# Minibinder variants against an NmrA-like protein from Rhizoctonia solani

Target, an NmrA-like domain-containing protein: MSTKTVALAGANGYVGKAFAKEFLQQGLDLRILTRGESINSAPLQEFKSKGASLHAISYDDEASIVKALQGVDVVVSTVAGTALVSAQVPLIKAAKAAA

Starting binder, 94 residues: QNDKLFEPIEGVKESELIYAKVKELKPELSPKENAKIVIKVIQELKGYLSFINVAGSYDLDEARELKKKYPKHKKYYDDIEILHKETKKILLSN

Modelled complex:
């Protein structure tokens, strides 16, 4: 009953896919935060079939992220590349607001 | 404590948000190995919402040293420095 609920951003990336896989294998309650245009991608649908939930967010809409973080114990970001600043900053702001 | 797998950011109150710097994450480790380290950190977290940034786990001094050591990855370490600065600014703001 002390299963941690983990929100993961960047699950469609090289690093993030490995994190999602390992989190599911460990039995964590995995919430994947993703943009709506990515939600139907093959990797994310595979994680959903293995027990993850998919949560559409907009990095330009802090409230959408705060809503997705309700009940979350930890936010893990594997966001990389050109999205490091544009995604990571809104994620941190939303996590602070949800705390 | 020296035994913890992570460090809180100085000046950030634990009662609001714990931003965890994971001590053992390394870019030379595989994503699977780094994921297992993060799982150990998650299992040690207590009661408060925590944020783990895999890309920004290094402190500024470590990122600067790794940039010198791995010049082919300069852009990556530059991005880590930007993220660390912006993250700290957000966490320390009212």
């Amino acid at each position: 009953m002390s299963t941690k609920t983990v929100a993961l951003a960047g699950a469609n990336g090289y690093v993030g896919k490995a994190f999602a896989k390992e989190f599911l294998q460990q039995g964590l309650d995995l919430r994947i935060l993703t943009r709506g245009e990515s939600i139907n991608s093959a990797p994310l649908q595979e994680f959903k079939s293995k027990g993850a939930s998919l949560h559409a967010i907009s990095y330009d809409d802090e409230a959408s992220i705060v809503k997705a973080l309700q009940g979350v114990d930890v936010v893990v970001s594997t966001v990389a590349g050109t999205a490091l600043v544009s995604a990571q900053v809104p994620l941190i702001k939303a996590a602070k607001a949800a705390a | 404590q020296n035994d913890k797998l992570f460090e809180p950011i100085e000046g950030v109150k634990e009662s609001e948000l714990i931003y965890a710097k994971v001590k053992e994450l390394k870019p030379e480790l595989s994503p699977k190995e780094n994921a297992k380290i993060v799982i150990k950190v998650i299992q040690e977290l207590k009661g408060y919402l925590s944020f783990i940034n895999v890309a920004g786990s290094y402190d500024l001094d470590e990122a600067r040293e790794l940039k010198k050591k791995y010049p082919k990855h300069k852009k990556y370490y530059d991005d880590i420095e930007i993220l660390h600065k912006e993250t700290k600014k957000i966490l320390l703001s009212n």

The site was largely hydrophobic. Binder strand 2 paired with the target strand spanning D73 to S77, while binder helix 2 lay against the target's Y14 to Q26 and helix 4 against its L84 to K96. All structures and binding effects here were computed and would need confirming by experiment.

Mutated positions always belong to the binder. Each variant was built on and compared with the current lead, initially the starting binder.

## 1. E16→F + I39→L + A63→V + E65→K

I39, in helix 2, touched target E22, F23 and Q26. Loop residue E16 grazed target A99, while A63 and E65 in helix 3 made no lasting contact. The variant's predicted grip on the target tightened, and it became the current lead.

L39 also reached target L28, and F16 still only grazed A99. Binder L49, I52 and L91 lost contact with target A98, V76 and I92, respectively. Extra hydrophobic contact at L39 may have helped, but no mutation was isolated.

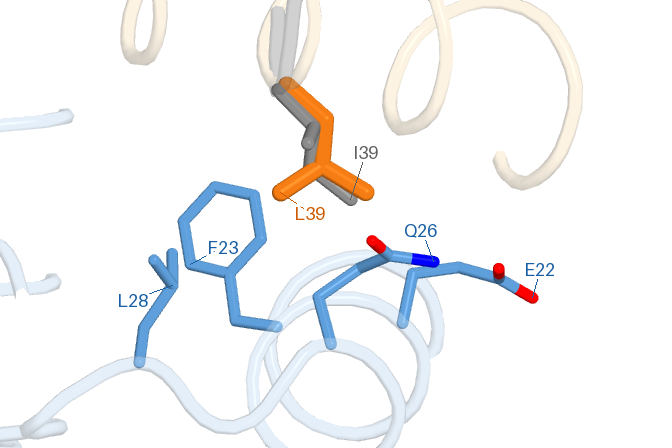
I39→L beside target E22, F23, Q26 and L28, with the old side chain gray, the new one orange and the target blue. Throughout, dashed lines are the polar contacts of just the one model drawn; the text goes by what most predictions agree on, which may be fewer bonds.

## 2. P31→H + L49→F + F51→Y + N53→H

P31 in helix 2 touched target Y14 and V15, and loop residue L49 touched V72, D73, A95 and A99. In strand 2, F51 lay against target V75, S77, L91, I92 and A95, and N53 hydrogen-bonded to Q88. The predicted affinity trailed that of the current lead.

F49 added target V75, Y51 hydrogen-bonded to Q88, and H53 bonded to the V79 backbone instead. Burying polar groups may have cost more than these contacts returned, though the cause remained unresolved.

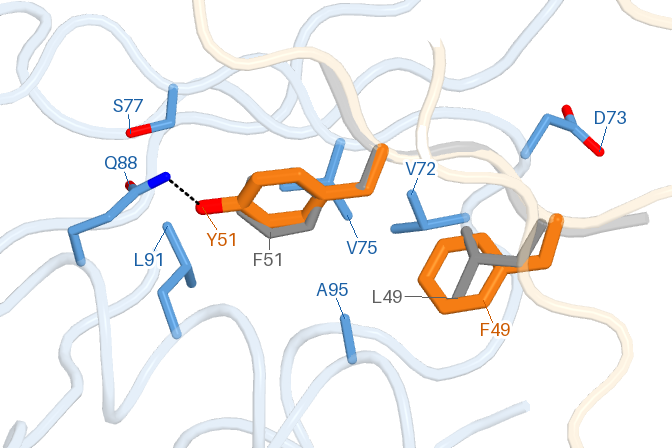
L49→F and F51→Y with target V72, D73, V75, S77, Q88, L91 and A95.

## 3. L39→V + Q43→L + L45→N + T87→I

L39 touched target E22, F23, Q26 and L28, and Q43 brushed M1. Loop residue L45 touched target V74 and bonded through its backbone to K4, while T87 in helix 4 met I92. The modelled complex seemed about as tightly bound, so the lead was kept.

V39 lost target E22 and L28, but binder K36 and I42 picked them up. L43 grazed target K4 and L28, and N45 and I87 kept their predecessors' contacts. Neighbors may have compensated for the shorter valine.

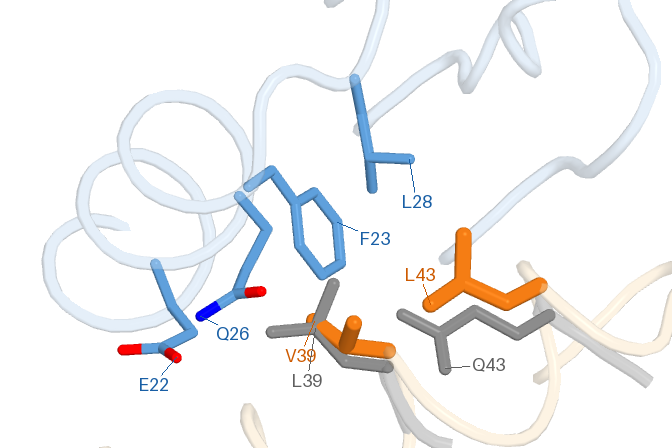
L39→V and Q43→L with target E22, F23, Q26 and L28.

## 4. A20→I

A20, in strand 1, had no lasting target contact. Predicted affinity stayed roughly where it was, and the mutation was not kept. I20 also lay outside the interface, which probably explained the indifference.

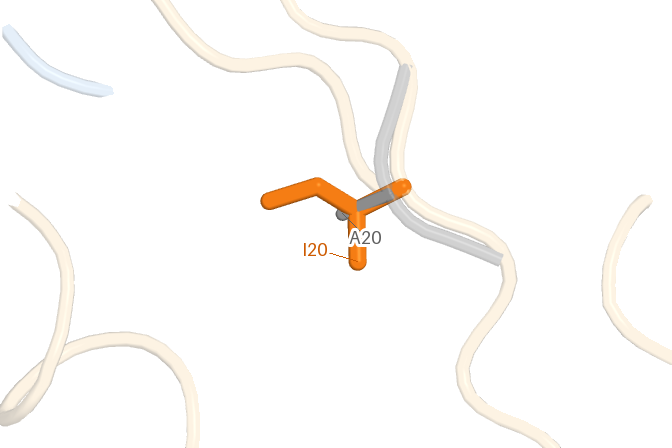
A20→I, with no target residue near enough to draw.

## 5. S15→A + L17→W + F51→Y + L91→H

Loop residue L17 rested on target A95 and K96, and F51 occupied its hydrophobic patch. S15 grazed target K96 and A99, and binder L91 grazed I92 and K96. The computed grip loosened.

A15, W17 and H91 made no lasting contact, and Y51 lost target A95. Weaker coverage of this target helix was a plausible cause. Both variants containing Y51 fared worse, but neither tested it alone.

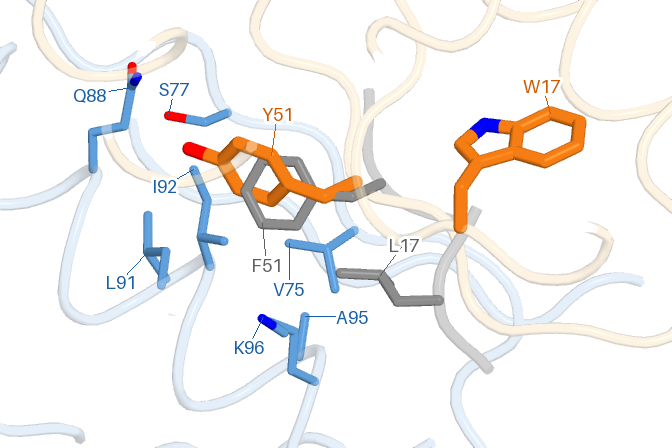
F51→Y and L17→W with target V75, S77, Q88, L91, I92, A95 and K96.

## 6. L29→N

L29 sat in a loop before helix 2, without lasting target contact. The predicted affinity exceeded that of the current lead, and this variant replaced it.

N29 did not engage the target either, although binder D79 regained contact with target L84. The contacts offered little explanation; asparagine may simply have suited the loop better.

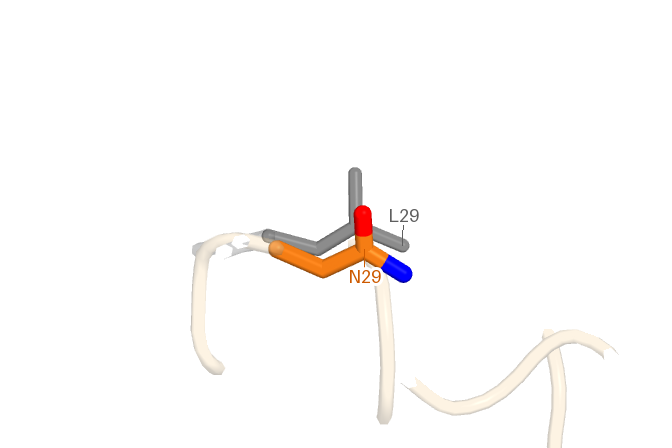
L29→N, with no target residue close enough to show.

## 7. K32→V + N34→D + Y48→Q + I90→D

In helix 2, K32 touched target E22 and N34 touched F19. Loop residue Y48 grazed target D73. I90, in helix 4, met target V89, I92 and K93 and made a backbone hydrogen bond to K96. The modelled complex seemed far more loosely bound.

D90 lost its hold, and V32 only skimmed target A18 and E22, while D34 and Q48 kept similar contacts. A carboxylate probably suited the greasy V89/I92 surface poorly, though losing a positive charge near target E22 could also have mattered.

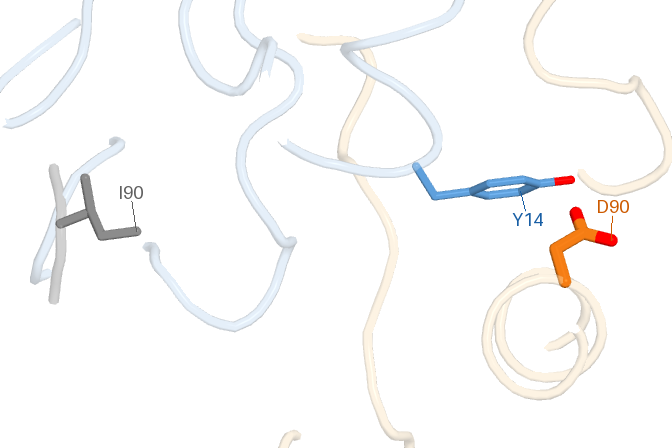
I90→D, with the old binder overlaid on the new arrangement and target Y14 drawn.

## 8. S50→I

S50, in strand 2, formed backbone hydrogen bonds with target D73 and V75. Predicted affinity fell.

I50 kept those bonds and added contact with target V74, while binder D79 lost target L84. The contacts did not clearly explain the decline, though a branched side chain may have crowded the paired strands.

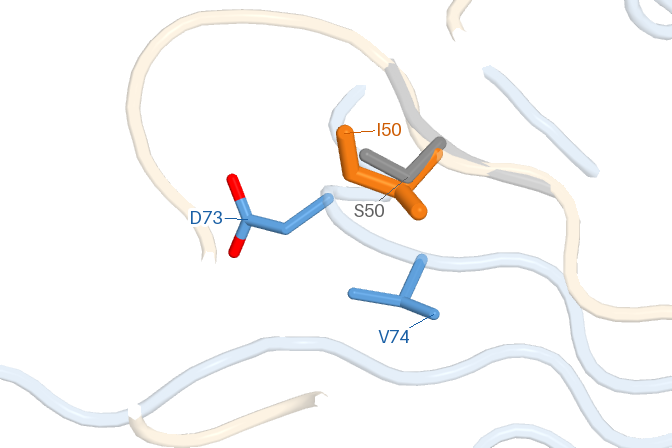
S50→I beside target D73 and V74.

## 9. F51→R

F51 lay among target V75, S77, L91, I92 and A95. The predicted grip loosened sharply.

R51 left that patch entirely, instead touching target V72 and hydrogen-bonding to the A98 backbone. A charged group presumably could not replace an aromatic ring on such a nonpolar surface.

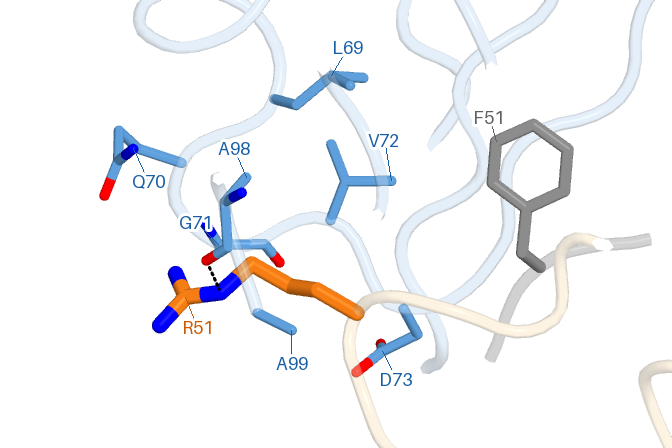
F51→R, with the old binder overlaid on the new arrangement, near target V72, D73, A98 and A99.

## 10. A35→I

A35, in helix 2, sat against target F19 and E22. The computed affinity trailed the current lead's by a wide margin.

I35 added target A18, but binder P31, K32 and N34 lost target V15, E22 and F19, respectively. The larger side chain probably wedged the helices apart.

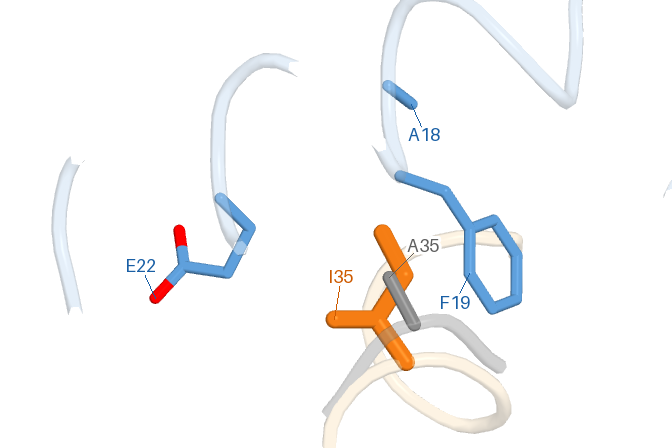
A35→I with target A18, F19 and E22.

## 11. K46→Q + S50→T + I52→S + I90→R

S50 and I52 paired with the target strand, I52 bonding to the V75 and S77 backbone and touching V74. I90 lay on target V89, I92 and K93, and loop residue K46 brushed K4. The complex was predicted to be much more loosely bound.

No reliable binding arrangement emerged, so new contacts could not be read. Losing both hydrophobic isoleucines was a plausible but unisolated cause.

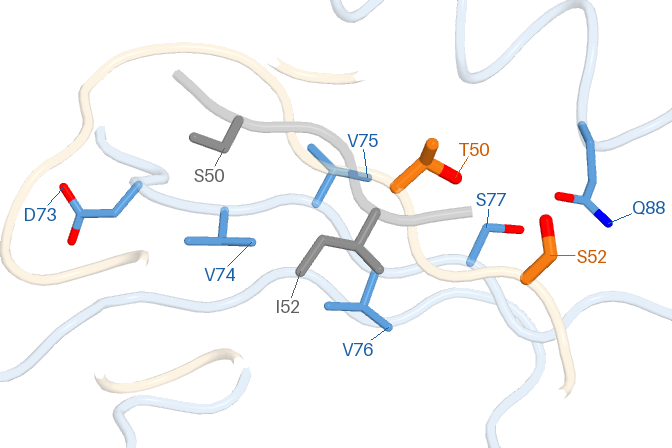
I52→S and S50→T, with the variant overlaid on the earlier design's arrangement, beside target D73 to S77 and Q88.

## 12. I42→L

I42, in helix 2, nestled among target K4, V6, F23 and V74. Predicted affinity dropped.

L42 retained only target V74. Binder V38 also lost target V76, and L17 lost A95 and K96. Since the two side chains are equally large, isoleucine's branching probably fitted this hollow better.

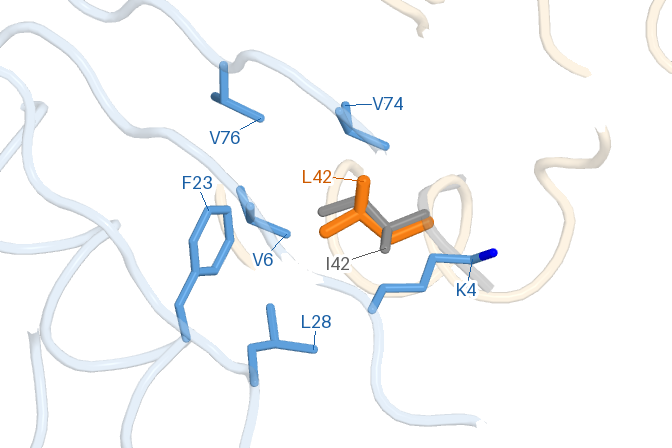
I42→L with target K4, V6, F23, L28, V74 and V76.

## 13. L83→W

L83, in helix 4, touched target L84 and Q88. The modelled grip slackened.

W83 additionally reached target V89 and I92, but binder I82 lost target V85, and D79 shifted from target L84 to G81. The bulky ring may have unseated its neighbors.

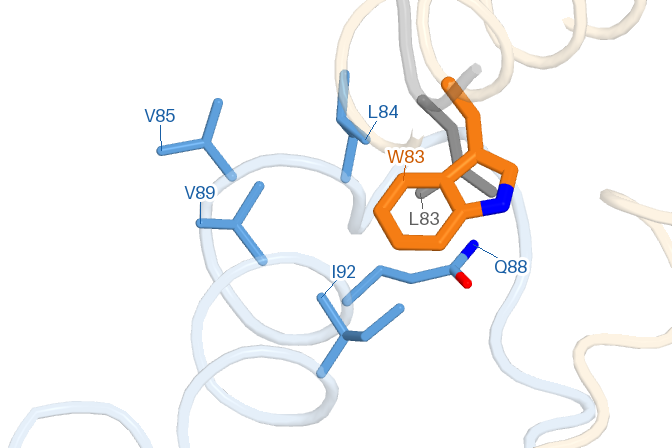
L83→W with target L84, V85, Q88, V89 and I92.

## 14. V12→I + L49→M + S50→Y + I52→K

Loop residue V12 grazed target K96, L49 touched V72, D73, A95 and A99, and S50 and I52 paired with the target strand. The predicted affinity fell far short of the current lead's.

The modelling could not place this binder reliably. Bulk at position 50 and charge at 52 may have disrupted strand pairing, though their effects could not be separated.

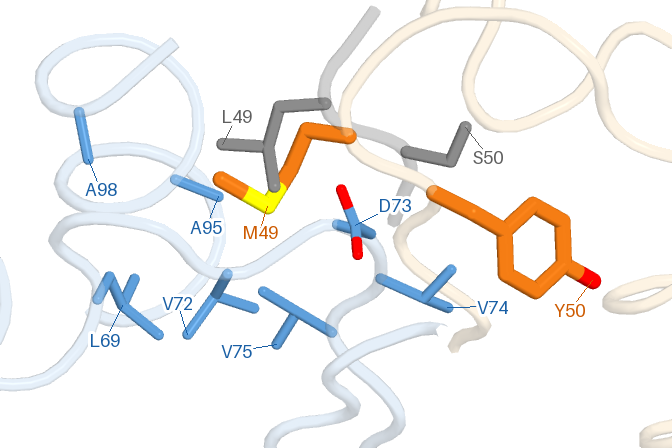
L49→M and S50→Y with target L69, V72 to V75, A95 and A98.

## 15. L49→A

L49 bridged target V72 and D73 on one side and A95 and A99 on the other. The modelled complex seemed more loosely bound.

A49 only brushed target D73 and A99. A methyl group was probably too short to fill the gap.

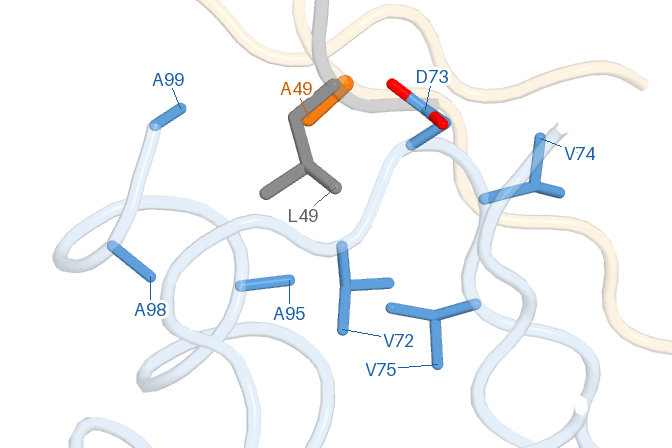
L49→A with target V72 to V75, A95, A98 and A99.

## 16. I52→L

I52 touched target V74 and formed backbone bonds with V75 and S77. Predicted affinity declined.

L52 kept the bonds but lost target V74. The position apparently favored a hydrophobic, β-branched side chain, which also suits a strand.

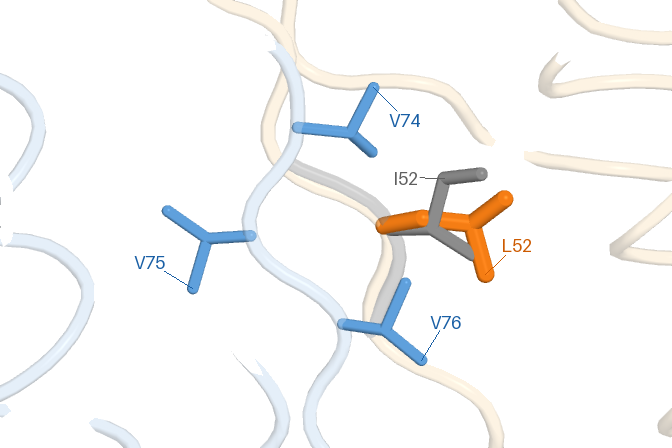
I52→L beside target V74, V75 and V76.

## The final design and what the predictions favor

Variant 6 was the best overall, carrying E16→F + L29→N + I39→L + A63→V + E65→K. It was predicted to bind far better than the starting binder, with a confidently modelled interface.

Final sequence: QNDKLFEPIEGVKESFLIYAKVKELKPENSPKENAKIVLKVIQELKGYLSFINVAGSYDLDEVRKLKKKYPKHKKYYDDIEILHKETKKILLSN

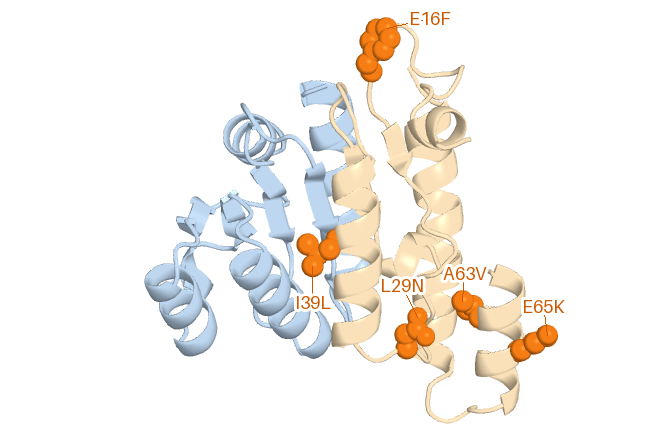
The whole final complex, with the target pale blue, the binder pale orange and side chains changed from the start shown as orange spheres.

The predictions favored a binder strand paired with target D73 to S77 and flanked by closely fitting hydrophobic side chains. On the binder, that meant leucine at 49, a small serine at 50, phenylalanine at 51 against the target's V75/L91/I92/A95 patch, and isoleucine at 52. Helix 2 did best with alanine at 35 against target F19 and isoleucine at 42 between target V6, F23 and V74, while position 39 appeared more tolerant. Helix 4 favored leucine over tryptophan at 83 and, on evidence from combined mutations only, isoleucine at 90.

The predictions argued against charge on the hydrophobic patches, extra bulk at binder positions 35, 50 and 83, shortening 49, and swapping isoleucine for leucine at 42 or 52. Added contacts at one position were a poor guide when neighbors lost theirs.